# Design review: a minibinder against a bacterial DUF3108 protein

This site on a bacterial DUF3108 domain-containing protein posed a mixed chemical problem. Flexible methionines and rigid prolines formed a largely nonpolar surface, interrupted by serines, acidic side chains and backbone groups that are costly to bury without a partner. Every judgment of binding here came from a prediction, and the structures too were computed rather than measured.

Target sequence: MKSLRMIIALVFLCMWQKLPAAEQQMDMEAMMRWGSADVIHYHIVGVYQAQTNVIGGANAIGYADVTDRVTIDLKWKLSESQLVGQPVFLNEKSAFSNLRDYEPKCLPPKLKGEYEHFELLGIKDGLGGVLELQVQTKYPAAEVVQFCTGKFKTVPARVKTEPVELVVPSPVMFGMPLPESDNLRISKDKKSMIHKKDGWTWTFTPTLESNK

Starting binder, 75 residues: MKTKVVAEIKYDGKKIQFDLVQYSDGTYSIVIKVFLNNSDEPAEVVESEKFEKRKKLAALSKAGVPFFQLMKKYL

Predicted starting complex, target first:
């Protein structure tokens, strides 16, 4: 619940200015700029940052601070909310640190291979304003201590491949008041839309290629 | 059924109102209404298909296109 000062300030502002319930902070310049566009270029950066399990074959055995990063460049047809042509993407090397057993008293696991948590394998149109990302998650093999005082047990490597949907916002959203509950925000420089989901931060930066 | 006005534009007795409607079953739709001559009756209504909460951002984004098209038509 918001503080009493916040609640009082919000009520006082509404009563004093007689504003409608909806936000009146539309950016008409942004609406006109992006609303008339046909095909745009999107530069998309996805960053995953979490403390998460990195040991294959079993949940809650060992975890680390993980960073994964991917960049995507594509063309997007605004009127149809559709992918145009072939996207280009780059997987950056995954990083992790502070590998530890889920139980703090246990010795840390020992990895038996290179860590490579996330890999984007492909992108296609998911219809309805989304992209379908084919994603691969890799968990290296490791040695873990059974019951903290027992023998080391080898946990095998595992690979998981699955489709993931990525919502592609329209840049007309720059001109619209955004509901806070949608986890979408506009960057300070007003060039990007930022969407957070499931430990990922997706940054969408559109450009008008026809306006060179 | 609950309705939230997400955005609106008023000019010269005309209004275009962008609403997010929540239904009792937990689904949503987006309804865009055009009002002319200070009338309480909409002159044109564009409504999205119903969608679930997890698709709200995609639906809001997609609805921006007809919202702009109605702005061009009437304003």
């Amino acid at each position: 619940m918001k503080s009493l000062r916040m609640i009082i300030a919000l009520v006082f502002l509404c009563m004093w200015q007689k504003l409608p319930a909806a936000e009146q902070q539309m950016d008409m310049e942004a609406m006109m700029r992006w609303g008339s566009a046909d095909v745009i270029h999107y530069h998309i950066v996805g960053v995953y940052q979490a403390q998460t399990n990195v040991i294959g074959g079993a949940n809650a055995i060992g975890y680390a601070d993980v960073t994964d990063r991917v960049t995507i460049d594509l063309k997007w047809k605004l009127s149809e909310s559709q992918l145009v042509g072939q996207p280009v993407f780059l997987n950056e090397k995954s990083a992790f640190s502070n590998l530890r057993d889920y139980e703090p008293k246990c010795l840390p696991p020992k990895l038996k291979g290179e860590y490579e948590h996330f890999e984007l394998l492909g992108i296609k149109d998911g219809l309805g304003g989304v992209l379908e990302l084919q994603v691969q998650t890799k968990y290296p093999a490791a040695e873990v201590v059974q019951f903290c005082t027992g023998k080391f047990k080898t946990v095998p490597a595992r690979v998981k491949t699955e489709p993931v949907e990525l919502v592609v916002p329209s840049p007309v959203m720059f001109g619209m008041p955004l509901p806070e509950s949608d986890n979408l925000r506009i960057s300070k420089d007003k060039k990007s839309m930022i969407h957070k989901k499931d430990g990922w931060t997706w940054t969408f930066t559109p450009t008008l290629e026809s306006n060179k | 059924m609950k309705t939230k006005v997400v955005a609106e534009i008023k000019y010269d007795g005309k209004k275009i109102q962008f609403d997010l409607v929540q239904y009792s079953d937990g689904t949503y739709s987006i309804v865009i209404k055009v009002f002319l001559n200070n009338s309480d009756e909409p002159a044109e209504v564009v409504e999205s298909e119903k969608f679930e909460k997890r698709k709200k951002l995609a639906a809001l984004s997609k609805a921006g296109v007809p919202f702009f098209q109605l702005m061009k038509k009437y304003l």

The starting model met the target mainly through helix 1, supported by strands 1 and 2. Each variant was made from, and compared with, the best design up to that point, called the reference. Mutations always refer to the binder.

## The beginning of helix 1

K56L was predicted to be strongly deleterious. The lysine had formed a salt bridge with target D182 and a hydrogen bond with target S181. Leucine can make neither, which may explain the result, though the variant could not be placed reliably on the target.

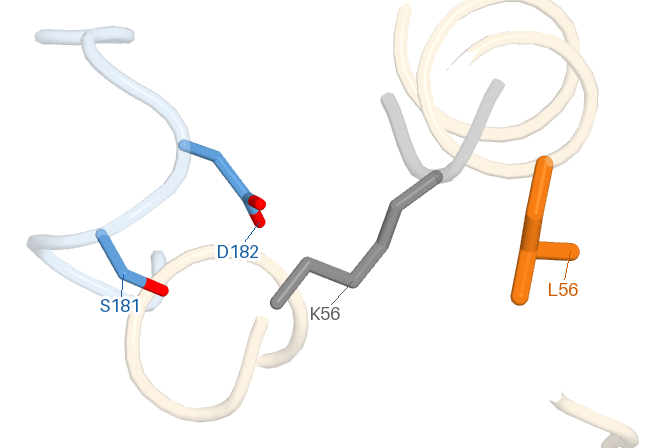
K56L laid onto the reference pose, with the old side chain gray, the new one orange and target S181 and D182 blue. The close-ups each come from a single predicted structure, whose polar contacts are dashed; a bond that most other predictions lack is treated as absent in the text.

With L57W, predicted affinity fell. Leucine had nestled against target V167, L184 and H195. The bulky indole may not have fitted there, but the model gave no dependable pose to confirm this.

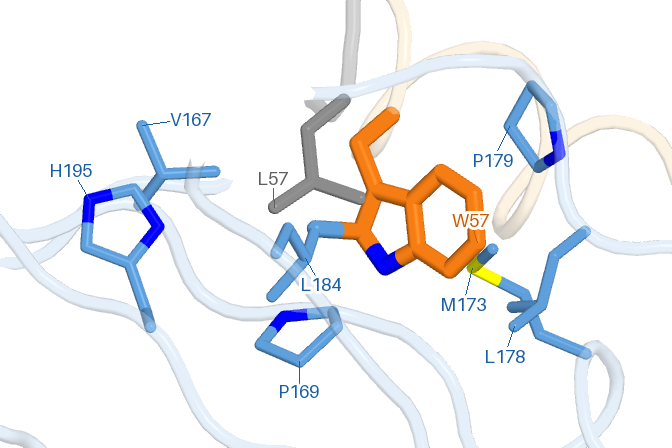
L57W amid target V167, L184 and H195.

K56T ranked worse than the reference. Threonine is polar but short and uncharged, so it probably could not replace lysine's bonds to target S181 and D182. Its binding geometry remained uncertain.

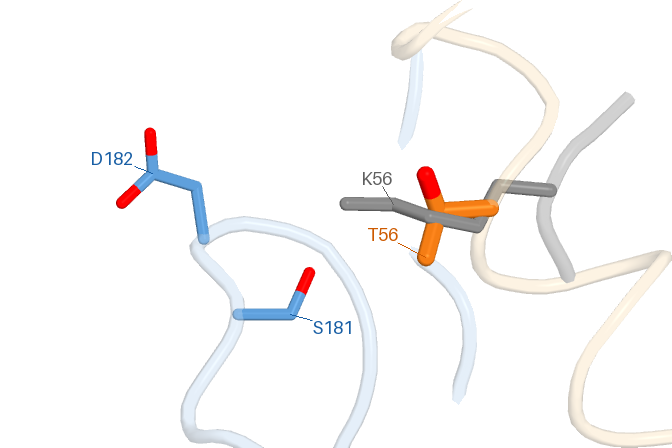
K56T beside target S181 and D182.

L57K was predicted to destabilize the complex severely. No trustworthy pose emerged, but a charge would plausibly be unwelcome where leucine had covered the nonpolar target residues V167 and L184.

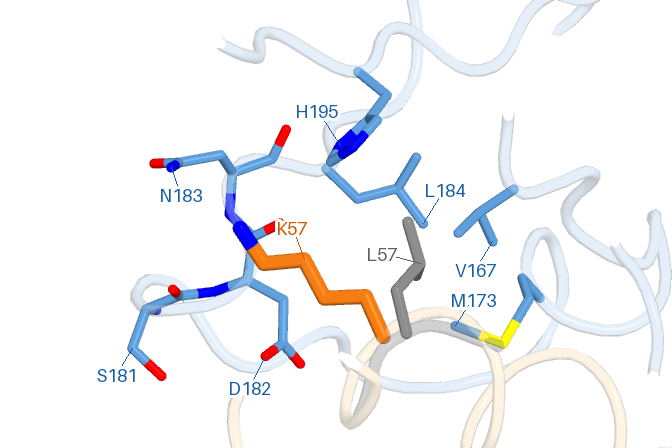
L57K laid onto the reference pose, near target V167, D182, L184 and H195.

## The strands and the middle of helix 1

E8I, in strand 1, lowered predicted affinity. The glutamate had only grazed target M26, and the variant's placement was unresolved, so the contacts did not explain the loss.

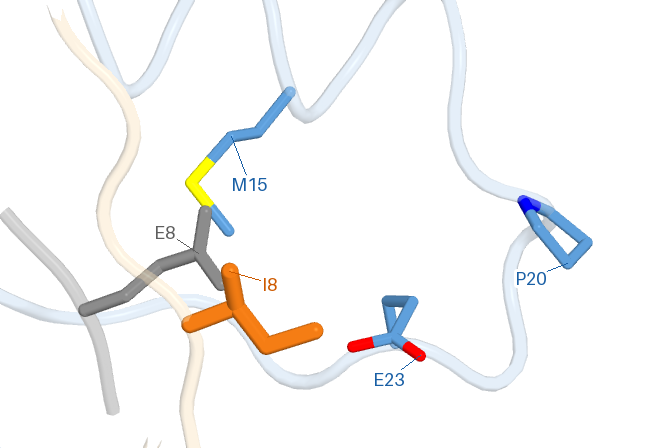
E8I with target M15, P20 and E23.

L60Y was predicted to be beneficial and became the reference. At this helix position leucine had rested on target P179, whereas tyrosine also reached target M173. The broader ring probably covered the nonpolar patch better. The gain came even though binder K56 lost its salt bridge to target D182.

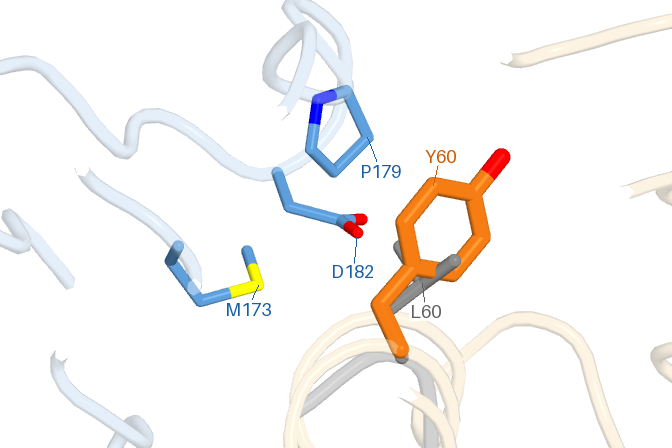
L60Y near target M173, P179 and D182.

V6T, in strand 1, ranked worse. Valine had brushed target Q24 and P177, and threonine lay just as loosely against target A22 and P177. Binder F67 lost contact with target M176, so the cost may have been indirect.

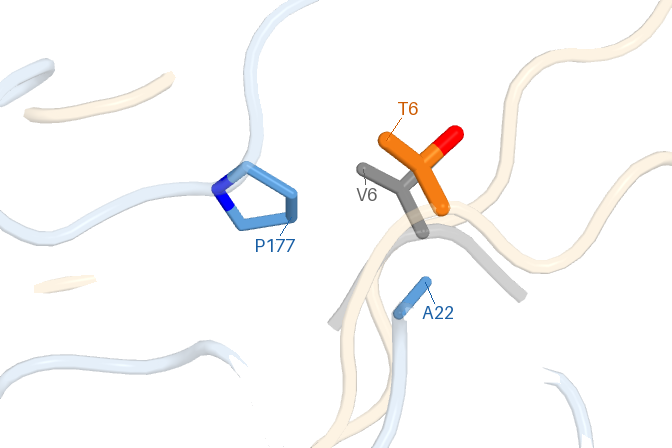
V6T beside target A22 and P177.

G64S raised predicted affinity sharply and was carried forward. Glycine had scarcely met target V172 and M176; serine packed against both and hydrogen-bonded to target S170. A small hydroxyl side chain apparently suited this partly polar gap beside the helix.

The surrounding contacts shifted too. Binder S61 gained a hydrogen bond to the target V168 backbone, and binder V65 and M71 reached target L78 and M32, respectively. Packing lapsed between binder A7, L57 and S61 and their respective target partners M26, L184 and S170.

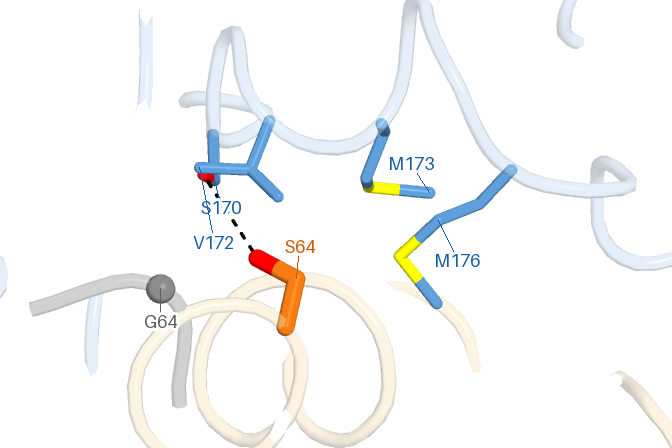
G64S amid target S170, V172, M173 and M176.

F18M, in strand 2, was predicted to stabilize the complex and joined L60Y/G64S in the reference. Both side chains lay against target M176, but flexible methionine may have let its neighbours settle more closely. Binder I9 gained contact with target M31, and binder Y60 with target M173 and M176, while binder S61 drew away from target P169.

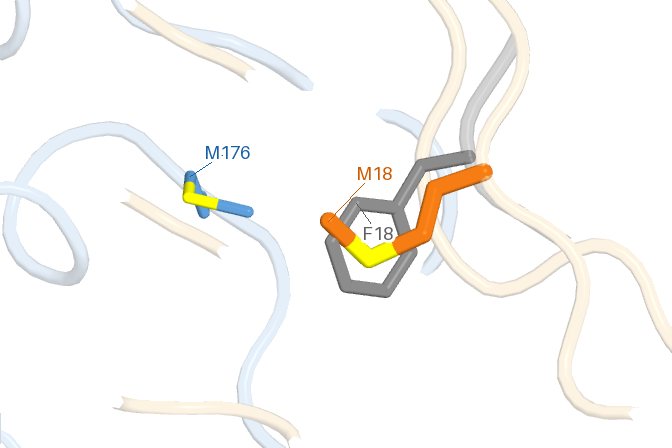
F18M next to target M176.

## The rim of the interface

K62Q was predicted to be neutral and was not kept. Lysine and glutamine both leaned from the helix onto target G128, suggesting that this contact did not need a positive charge.

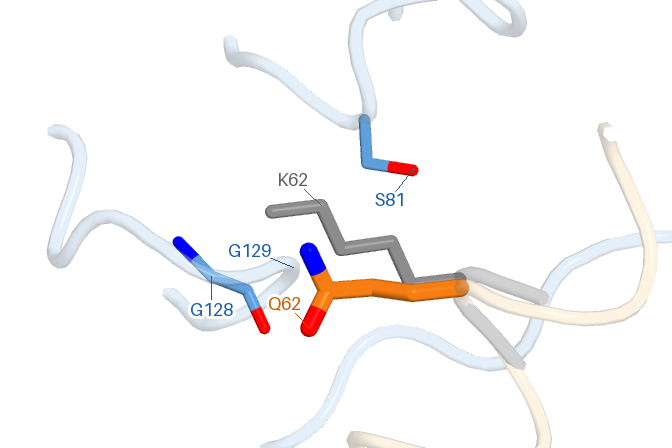
K62Q near target S81, G128 and G129.

Predicted affinity dropped with E8R. Glutamate's faint contact with target M26 disappeared, and arginine found no lasting partner. Binder I9 traded target M31 for P177, binder Y11 gained target M26 and M28, and binder M71 lost target M32. This rearrangement may have mattered, but direct contacts accounted for neither mutation at position 8.

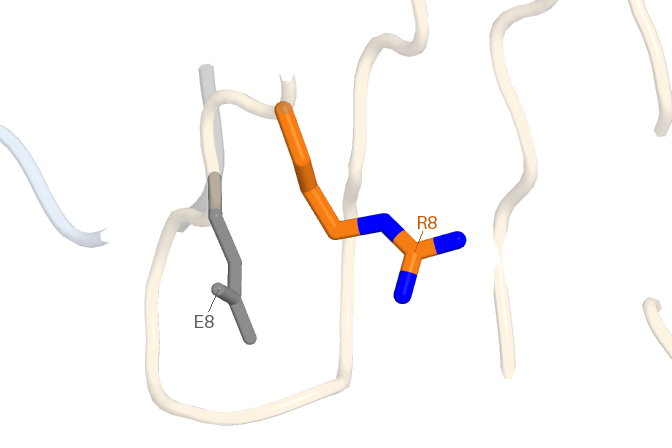
E8R, with the reference binder laid onto the variant's pose.

## The contact face of helix 1

F68I was predicted to be deleterious. Phenylalanine had spanned M31, M32, G35 and S36 on a target helix, and isoleucine no longer reached S36. Among other shifts, binder I9 lost target M31 and binder F67 lost target M176, although binder A7 and K72 picked up contacts. A shorter, branched side chain probably covered this surface less well than a flat ring.

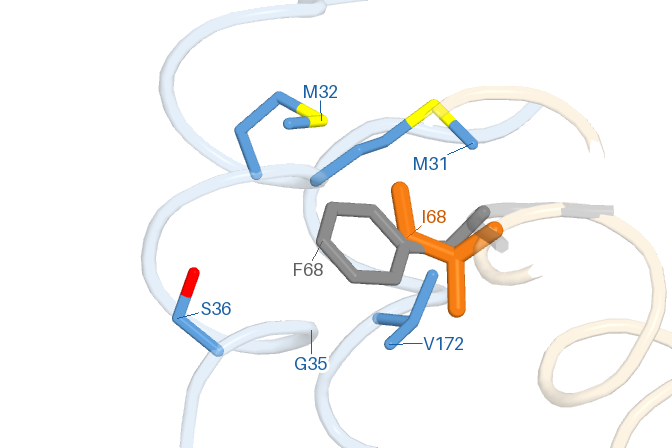
F68I against target M31, M32, G35 and S36.

The reversion Y60L ranked far worse. In the reference, tyrosine lay across target M173, M176, P177 and P179 and hydrogen-bonded to the P177 backbone. Leucine retained only P179. Both ring and hydroxyl likely contributed, though this mutation removed them together and could not separate their effects.

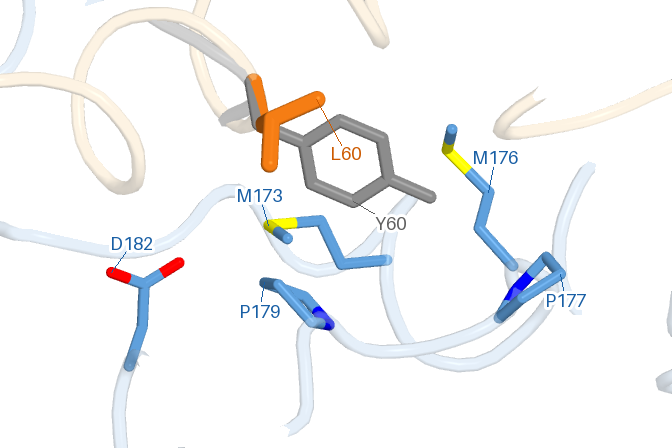
Y60L amid target M173, M176, P177 and P179.

S61Q caused a steep fall in predicted affinity. Serine had hydrogen-bonded to the backbone of target V168 and S170. Glutamine kept the S170 bond and touched target P169 and M173, but lost the V168 bond. Binder I9 also parted from target M26 and M31, suggesting that the longer side chain displaced the binder.

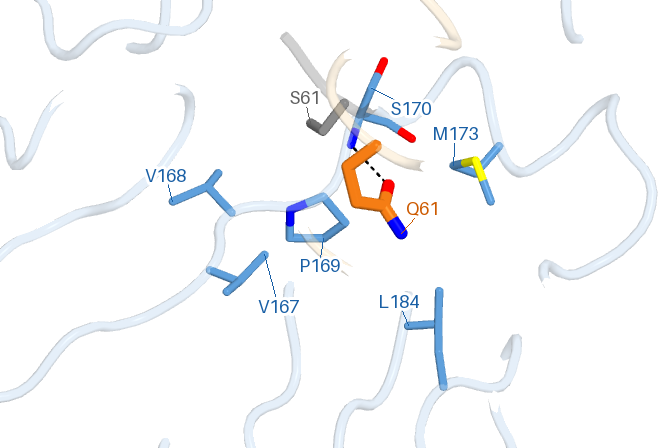
S61Q beside target V168, P169, S170 and M173.

S61N was predicted to be highly deleterious. Asparagine preserved serine's backbone bonds and added packing against target P169, S170 and M173. However, binder S64 lost its hydrogen bond to target S170, and binder I9 and V65 lost target M31 and L78, respectively. Both amides thus seemed too large to fit without disturbing other contacts.

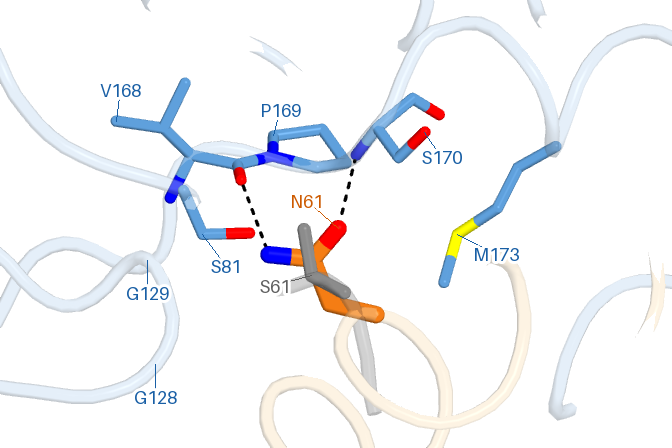
S61N with target V168, P169, S170 and M173.

L57H was predicted to destabilize the complex markedly. Histidine kept leucine's contacts with target V167, D182 and H195 and added L184, but binder I9, Y60 and F68 lost target M31, M176 and S36, respectively. Taken with tryptophan and lysine, it suggested a preference for a moderately sized aliphatic side chain.

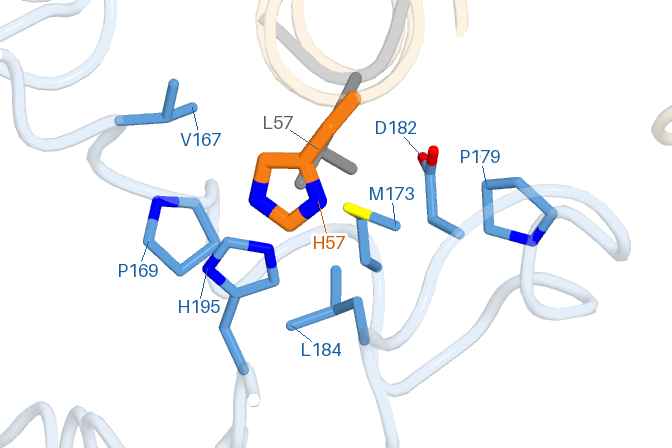
L57H amid target V167, D182, L184 and H195.

F68Y left predicted affinity essentially unchanged, and phenylalanine stayed in the reference. Tyrosine covered the same target residues, M31, M32, G35 and S36, consistent with the ring doing the work and the hydroxyl being tolerated.

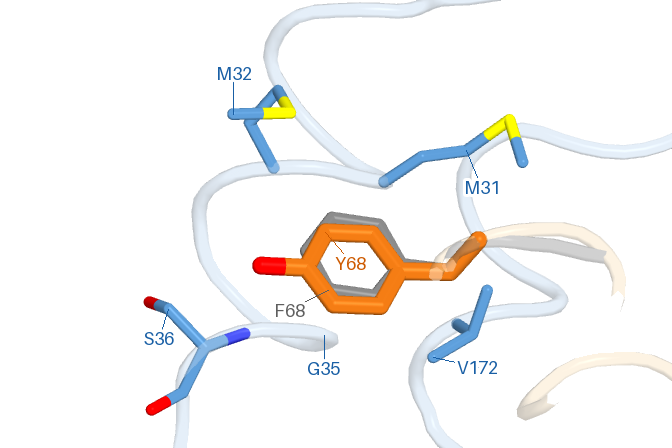
F68Y against target M31, M32, G35 and S36.

## The edge of strand 1

V6L ranked level with the reference and was not retained. Leucine, like valine, only skimmed target P177, so its extra carbon apparently found nothing useful to cover.

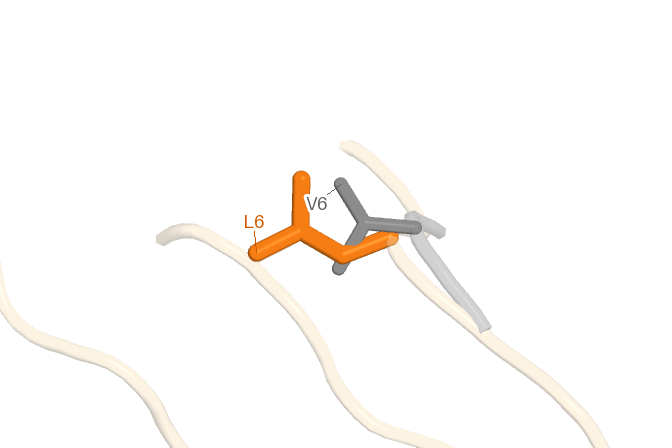
Close-up of V6L on the binder.

## The interface as a whole

The best design overall was F18M/L60Y/G64S, which ranked far better than the start and had a confidently predicted interface.

Final sequence: MKTKVVAEIKYDGKKIQMDLVQYSDGTYSIVIKVFLNNSDEPAEVVESEKFEKRKKLAAYSKASVPFFQLMKKYL

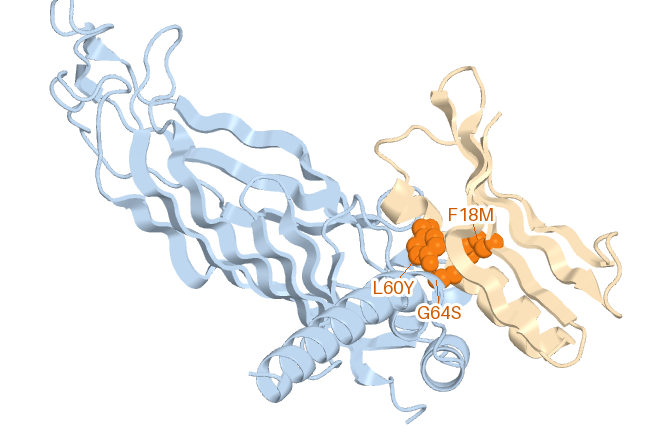
The final complex, with the target pale blue, the binder pale orange and the side chains changed by F18M/L60Y/G64S as orange spheres.

The predictions favored a binder helix with small polar residues at its centre and larger packing residues on either side. Binder S61 bonded to the backbone of target V168 and S170, and binder S64 to target S170. On one side, position 57 favored leucine against target V167 and H195, and position 60 favored tyrosine across target M173, M176, P177 and P179. On the other, position 68 favored an aromatic ring, phenylalanine or tyrosine, over target M31, M32, G35 and S36. Methionine was preferred to phenylalanine at binder position 18.

Binder I9, F67 and M71 covered further target methionines, and binder K55 paired with target E165, although these positions were never varied. The peripheral mutations K62Q and V6L made little predicted difference.

The predictions argued against enlarging binder S61, placing charged or aromatic residues at 57, and exchanging the rings at 60 or 68 for aliphatic side chains. They also disfavored threonine at 6 and the replacements tried for binder E8 and K56, though K56 was tested only in the starting design, where its salt bridge was intact.